The starting design is a 118-residue nanobody that sits against helices and loops of a ClbS/DfsB family four-helix bundle protein from an unclassified Burkholderia. Every structure and outcome described here comes from prediction, not experiment.

Target sequence: MAIPQTRQELLDAIRTTYEKLAADLAGVPPERAREATLEGHARGTRMSAADLVAYLIGWNQLVLKWCDASAHGRPVDFPDTGYKWNELGRLAQKFYADHAHDDYPGLLHRFADVHARIVSLVERETDESLYGARWYEKYTLGRMIQFNTSSPYANARARLRKWKKAHGIT

Starting nanobody: QVQLVESGGGLVQAGGSLRLSCVVSGSIDGLVIMGWYRQAPGKQRELVAAINDFGSTKYVDSVKGRFTISKDNAKKTVYLQMNSLKPEDTADYFCNLSFLRDLPNSVWGQGTQVTVSS

A model of the two together, with the target as the first chain:
């Protein structure tokens, strides 16, 4: 998949990768959603399908938090307040814990909600605001959004399909 | 497909310095962490130093203050400056590229030998 270079390309990537992932997530039986048998994002760890959804919600919410702070002239704490980029294992555990008590259908609904907010965020931007200048370090805003939305959605779908095949889920 | 090529290894006396280079070829689609690992004969491969796309670094305790990891984005190169070398730093040194959101998805170089004589 080509890297988005315009607002419309970014929207298309986010929507398409979300729709494909959401369809595959709906195919996971709720009683199996908490089985910690997926390879985790950190070496030597395991996670569940529910943890994977919680992880994606967490990153999408951070994008919304970053953009809100930036829009109001406030400092942005990257990746999140109290975390550094070399502490992403800790951050993933926080995302899992934030949703540890959500049932799977409710978790999928929360993912749909945050995804809709991401789409609305991008719809309010322009090609210039997304791609016209560096926004964080060497990256444009559009690139930072893509890193935390469409790219992880596509990766999550590949992980989920591998897991479904290995564990007999159709 | 990303490929990593290390260079800069060699024989050096204790107290000396070397700079290792790791050149990245191919397209990277994602945030990455790059690192140097080393493996002495009969030992497990261990992390030496790492640097992510945002400049955050990490070092194993035994090299803190002696080794510095850095990168040059224009040259697509990651460096390990090794000062005050000790015989126990003798090892094969390997460059690694891992995806920040998928650490098991990683690429290894072929390695470069560093030998520190007393």
């Amino acid at each position: 998949m080509a890297i988005p270079q315009t607002r419309q390309e970014l929207l298309d990537a986010i929507r398409t990768t979300y729709e494909k992932l959401a369809a595959d997530l709906a195919g996971v039986p709720p009683e199996r959603a908490r089985e910690a048998t997926l390879e985790g994002h950190a070496r030597g760890t395991r996670m569940s399908a529910a943890d994977l959804v919680a992880y994606l919600i967490g990153w999408n919410q951070l994008v919304l938090k970053w953009c809100d702070a930036s829009a109001h002239g406030r400092p942005v704490d990257f990746p999140d307040t109290g975390y550094k980029w070399n502490e992403l294992g800790r951050l993933a555990q926080k995302f899992y814990a934030d949703h540890a008590h959500d049932d799977y259908p409710g978790l999928l609904h929360r993912f749909a909600d945050v995804h809709a907010r991401i789409v609305s965020l991008v719809e309010r931007e322009t090609d210039e605001s997304l791609y016209g200048a560096r926004w964080y370090e060497k990256y444009t805003l559009g690139r930072m959004i893509q890193f935390n939305t469409s790219s992880p959605y596509a990766n999550a779908r590949a992980r989920l399909r591998k897991w479904k095949k290995a564990h007999g889920i159709t | 497909q990303v490929q990593l090529v290390e260079s800069g290894g060699g024989l050096v006396q204790a107290g000396g310095s070397l700079r290792l280079s790791c050149v990245v070829s191919g397209s990277i689609d994602g945030l990455v962490i790059m690192g140097w690992y080393r493996q002495a004969p009969g030992k497990q491969r261990e992390l030496v130093a790492a640097i992510n796309d945002f400049g955050s670094t990490k070092y194993v305790d035994s090299v803190k203050g002696r080794f510095t990891i850095s990168k040059d984005n224009a040259k697509k190169t990651v460096y390990l400056q090794m000062n005050s070398l000790k015989p126990e730093d003798t090892a094969d040194y390997f460059c690694n590229l891992s995806f920040l959101r998928d650490l098991p998805n990683s690429v290894w170089g072929q390695g470069t030998q560093v030998t520190v004589s007393s």

Residues are numbered sequentially along each chain, not by an antibody scheme. In the binder's CDR1, Asp29 forms a salt bridge with target Arg143, and Leu31 lies against target Tyr139 and Phe147. Phe54 of CDR2 occupies a largely aromatic patch. In CDR3, Arg101 reaches target Trp59 and Asn148, Asp102 pairs with target Arg159, and Leu103 and Pro104 follow the target loop from Glu39 to Arg43. Each variant carries edits to the binder and is compared with the baseline, the best design so far.

Predicted engagement of the target by the p.Pro104Arg variant persists essentially unchanged. Proline rests on target Glu39, Ala42 and Arg43, whereas arginine only grazes target Asn155. The salt bridges of binder Asp29 and Asp102 also disappear, as does a backbone hydrogen bond from binder Leu103 to target His41. The contacts do not explain why these losses are tolerated. Pro104 stays.

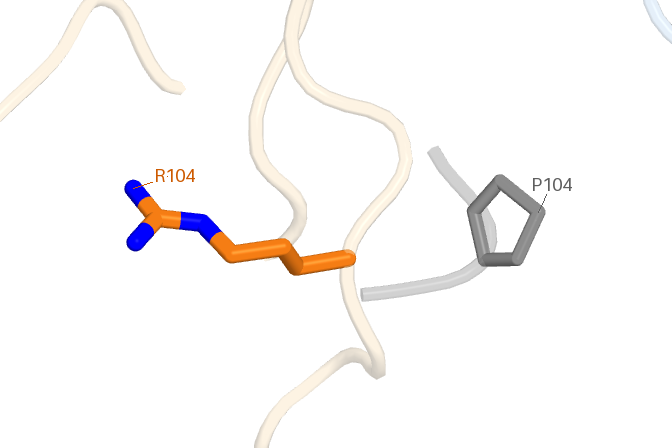
The p.Pro104Arg site, with the old binder laid onto the new pose, the old side chain gray and the new one orange; target residues, otherwise blue, are too distant to be drawn. These views use one predicted model apiece and draw its polar contacts as dashes; the text counts only contacts that most of the models share.

Under p.Arg101Thr, the interface is expected to become neither stronger nor weaker. Arginine lies against target Trp59 and hydrogen-bonds to Asn148 and the Phe147 backbone. Threonine keeps the Trp59 contact and bonds through its own backbone to target Tyr55, which may compensate for the bonds it gives up. The edit is not carried forward.

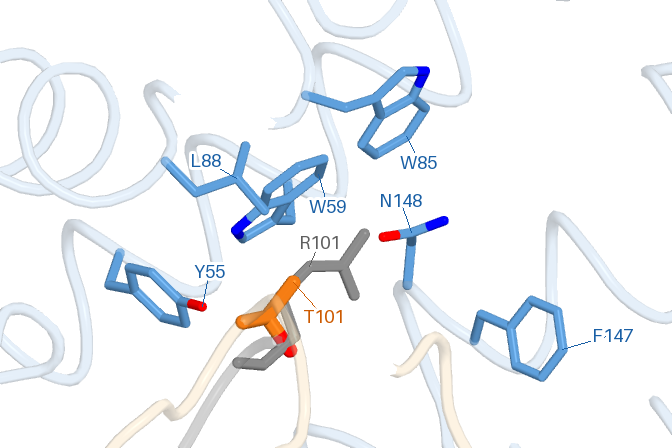
The p.Arg101Thr site with target Tyr55, Trp59, Phe147 and Asn148.

In the p.Leu31Thr variant, the modelled interaction with the target is weakened. Leucine lies against the rings of target Tyr139 and Phe147, while the threonine variant cannot be placed reliably. A shorter, more polar side chain probably covers these aromatic surfaces less well. The baseline keeps Leu31.

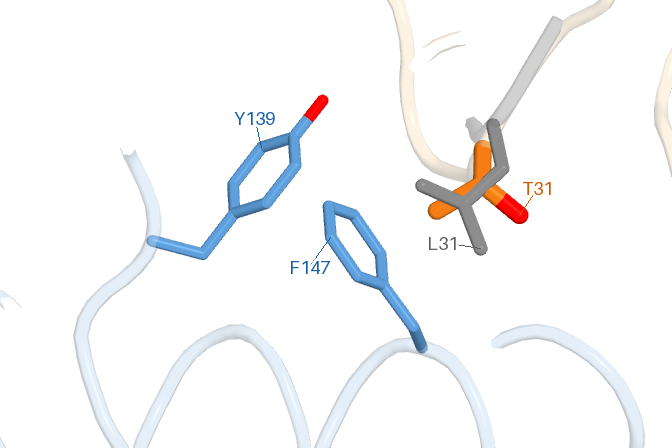
The p.Leu31Thr site with target Tyr139 and Phe147.

The p.Gly30Asp/p.Arg101Gln variant's predicted binding outperforms the baseline. Gly30 only skims target Arg143 and Phe147, whereas aspartate hydrogen-bonds to target Asn155. Gln101 retains the contacts with target Trp59 and Asn148, loses the bond to Phe147, and bonds through its backbone to Tyr55. Elsewhere, binder Tyr37 and Leu103 gain contacts with target Arg43, and binder Asp29 loses its salt bridge. This comparison cannot apportion credit between the edits, and both enter the baseline.

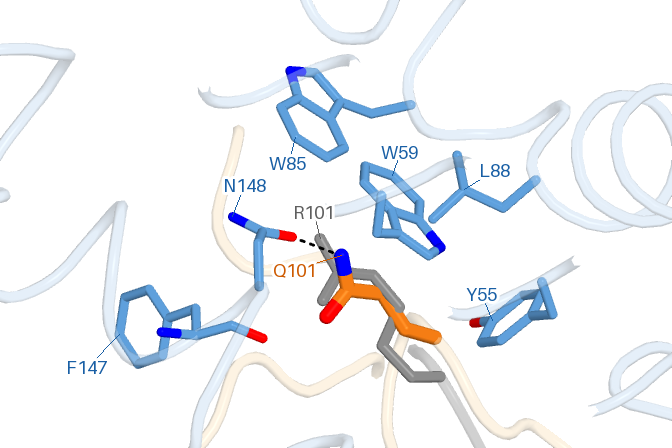
The p.Arg101Gln site with target Tyr55, Trp59, Phe147 and Asn148.

In silico, the p.Phe54Thr variant's affinity declines sharply relative to the baseline. Phenylalanine nestles among target Trp85, Tyr136, Glu137, Tyr139 and Met144. No dependable pose emerges with threonine, so its contacts are unknown, but its small polar side chain is unlikely to replace a broad ring among these mostly hydrophobic neighbours. Phe54 is retained.

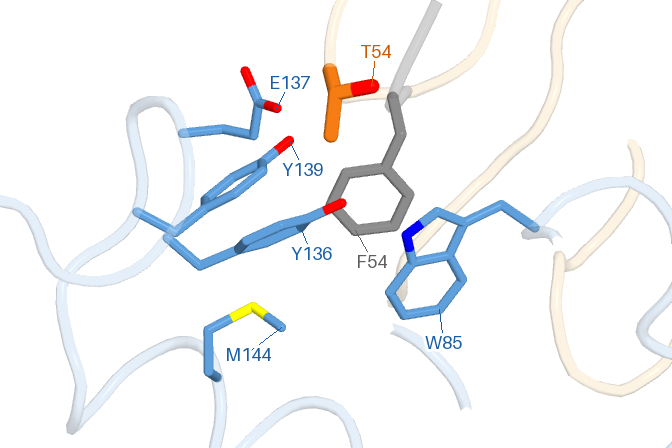
The p.Phe54Thr site with target Trp85, Tyr136, Glu137, Tyr139 and Met144.

Under p.Asp102Trp, the interface is predicted to become weaker. Tryptophan spreads across target His41, Leu52, Tyr55, Pro152, Asn155, Ala156 and Arg159, but cannot reproduce aspartate's salt bridge to Arg159. Binder Leu103 and Pro104 also lose their packing against target Arg43. The wider contact apparently fails to repay the lost charge pair and the disturbance nearby, and Asp102 remains.

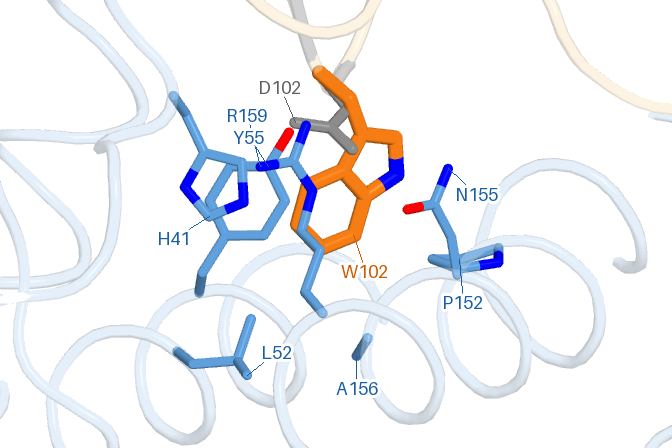
The p.Asp102Trp site with target His41, Tyr55, Asn155 and Arg159.

Computed engagement of the target by the p.Asp30Glu/p.Leu103Glu variant stays about level. Glu30 loses aspartate's hydrogen bond to target Asn155 and only brushes the surface. Glu103 keeps leucine's backbone bonds to target His41 and Arg43 and adds a bond to the Arg43 backbone. Binder Asp29 and Asn73 gain hydrogen bonds, while binder Tyr37 and Ser98 lose theirs to target Arg43. Gains and losses may cancel, and the baseline is unchanged.

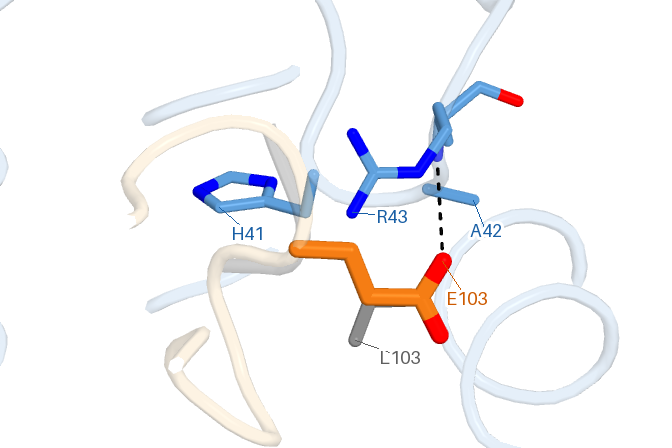
The p.Leu103Glu site in the double variant, with target His41, Ala42 and Arg43.

In the p.Leu31Val/p.Ser106Gly variant, the predicted interaction is greatly weakened. In the baseline, Leu31 covers target Tyr139 and Phe147, and Ser106 scarcely meets target Arg43; neither replacement can be positioned with confidence. Valine may be too short for the aromatic pair, and glycine may loosen CDR3, but their effects cannot be separated. Neither edit is kept.

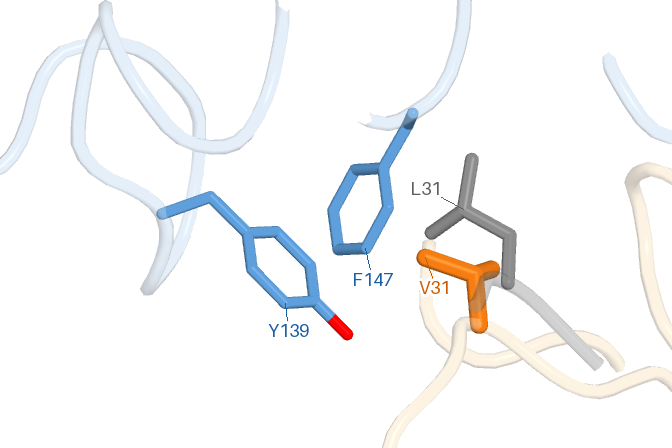
The p.Leu31Val site with target Tyr139 and Phe147.

The p.Leu103Glu variant's modelled binding surpasses that of the baseline. The backbone bonds to target His41 and Arg43 persist, while leucine's packing against Arg43 gives way to contact with Ala42 and a hydrogen bond to the Arg43 backbone. Binder Asp102 also gains a bond to target Asn155, although binder Ser98 loses its bond to Arg43. A carboxylate plausibly suits this loop's backbone donors and positive charge. The edit joins the baseline, and its effect alone suggests that Glu30 offsets it in the earlier pair.

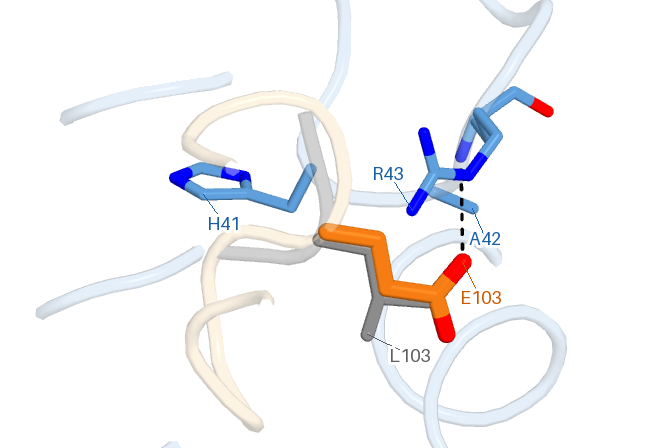
The p.Leu103Glu site with target His41, Ala42 and Arg43.

In silico, the p.Thr57Pro variant's affinity is on par with the baseline. This CDR2 threonine hydrogen-bonds through its backbone to target Asn86, whereas proline, which has no amide hydrogen, makes only glancing contact. The bond seems to contribute little, or proline's rigidity compensates for it. Thr57 stays.

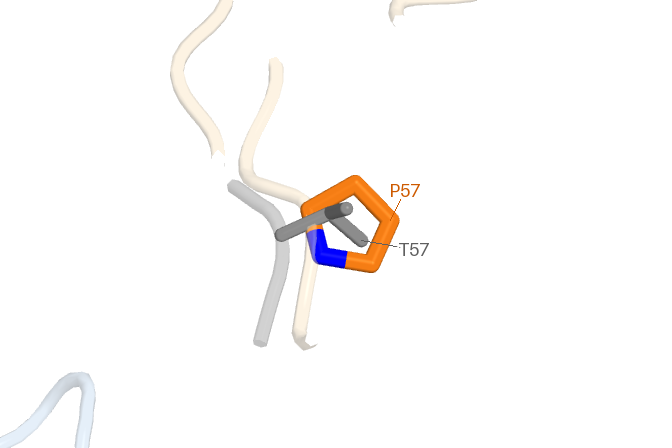
The p.Thr57Pro site, with no target residue near enough to be drawn.

Predicted engagement of the target by the p.Pro104Gly variant wanes. Proline rests against target Glu39, His41 and Ala42, while glycine hardly reaches His41 and Arg43. Binder Glu103 also loses its Ala42 contact and its bond to the Arg43 backbone. Since arginine is tolerated here in the starting design, the likelier cause is glycine's flexibility rather than a strict need for proline. The baseline keeps Pro104.

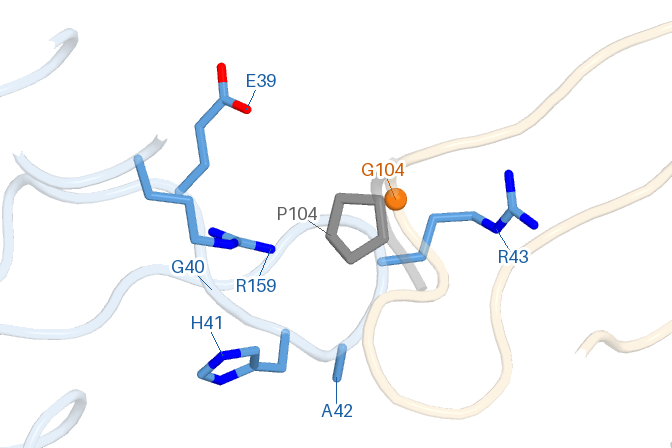
The p.Pro104Gly site with target Glu39 to Arg43 and Arg159.

Under p.Asp102Glu, the interface is expected to weaken. Glutamate preserves the salt bridge with target Arg159 and still touches Asn155, but no longer hydrogen-bonds to it. Binder Asp30 bonds to Asn155 instead, and binder Phe54 loses contact with target Glu137. Charge alone thus appears insufficient, with the shorter aspartate better placed to serve both partners. The edit is dropped.

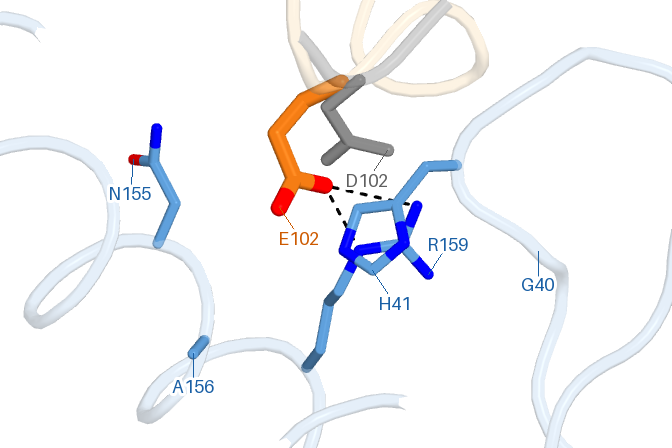
The p.Asp102Glu site with target His41, Asn155 and Arg159.

In the p.Gln101Gly variant, the computed interaction is weakened. Glutamine lies against target Trp59 and bonds to Tyr55 and Asn148, whereas glycine merely skirts target His41 and Tyr55. Binder Phe54 and Glu103 also lose some packing. Removing the side chain probably leaves this site unfilled and CDR3 more mobile. Gln101 remains.

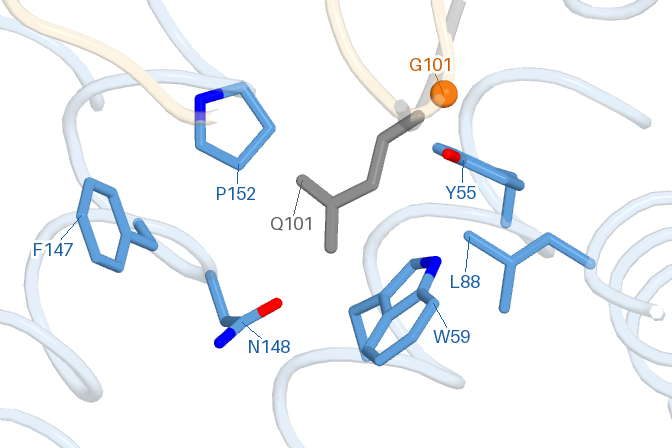
The p.Gln101Gly site with target Tyr55, Trp59 and Asn148.

The p.Phe99Leu variant's predicted binding outperforms the baseline. This CDR3 phenylalanine has no consistent target contact, and leucine only brushes target Asn155, so direct contacts explain little. Elsewhere, binder Asp29 regains its salt bridge with target Arg143 and bonds to Gln146, while binder Gln101 settles against target Tyr55. The smaller residue may let the neighbouring loops seat better. The edit is carried forward.

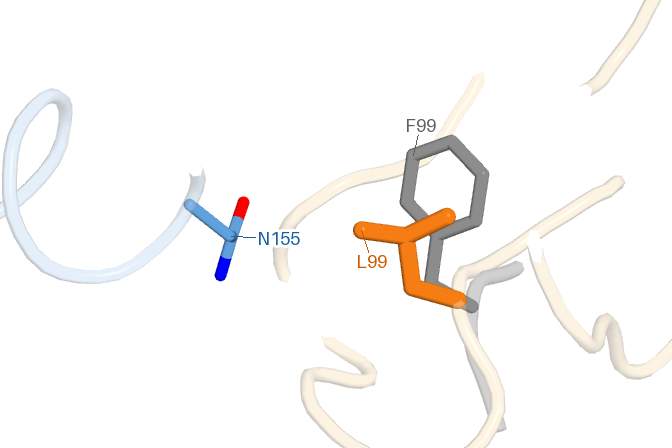
The p.Phe99Leu site with target Asn155.

In silico, the p.Gln101Arg variant's affinity falls far below that of the baseline. Arginine keeps contact with target Tyr55, Trp59 and Asn148, reaches Leu88 and bonds to the Phe147 backbone. However, the backbone bond to Tyr55 disappears, and binder Phe54, Leu100 and Asp102 lose packing against target Glu137, Trp85 and His41, respectively. The longer, charged side chain may unsettle its neighbours in this baseline, although the contacts do not fully explain so large a decline. Gln101 is retained.

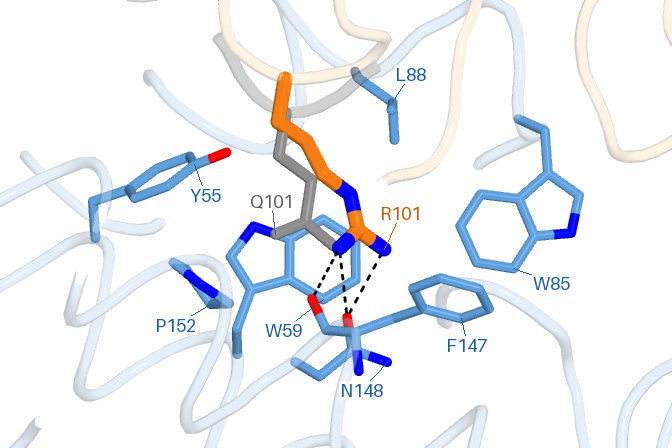
The p.Gln101Arg site with target Tyr55, Trp59, Leu88, Phe147 and Asn148.

The best design overall is p.Gly30Asp/p.Phe99Leu/p.Arg101Gln/p.Leu103Glu. Its predicted binding is far better than that of the starting design, and its interface is modelled with confidence.

Final nanobody: QVQLVESGGGLVQAGGSLRLSCVVSGSIDDLVIMGWYRQAPGKQRELVAAINDFGSTKYVDSVKGRFTISKDNAKKTVYLQMNSLKPEDTADYFCNLSLLQDEPNSVWGQGTQVTVSS

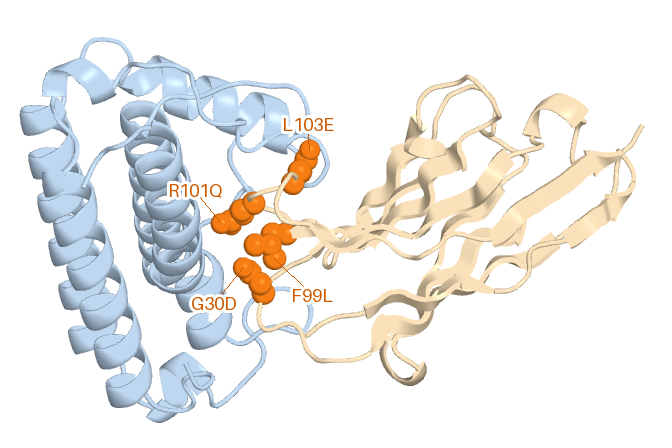
The whole final complex, with the target pale blue, the binder pale orange and the side chains that differ from the start as orange spheres.

Against this target, the predictions favor hydrophobic anchors in CDR1 and CDR2 alongside a polar, acidic stretch of CDR3. The anchors are binder Phe54, an aromatic ring among target Trp85, Tyr136, Tyr139 and Met144, and binder Leu31, against target Tyr139 and Phe147. In CDR3, they favor a neutral glutamine at 101 beside target Tyr55, Trp59 and Asn148, a short aspartate at 102 for Asn155 and Arg159, and a glutamate at 103 along the target loop from His41 to Arg43. Leucine is preferred to phenylalanine at binder position 99, apparently for indirect reasons, and aspartate seems preferable to glutamate at 30.

The predictions disfavor shrinking either anchor to threonine, placing glycine at 101 or 104, enlarging Asp102, and returning arginine to 101 in the final design. Extra contacts are a poor guide by themselves: both Trp102 and Arg101 touch more of the target than the residues they replace, yet their neighbours lose packing and predicted binding falls.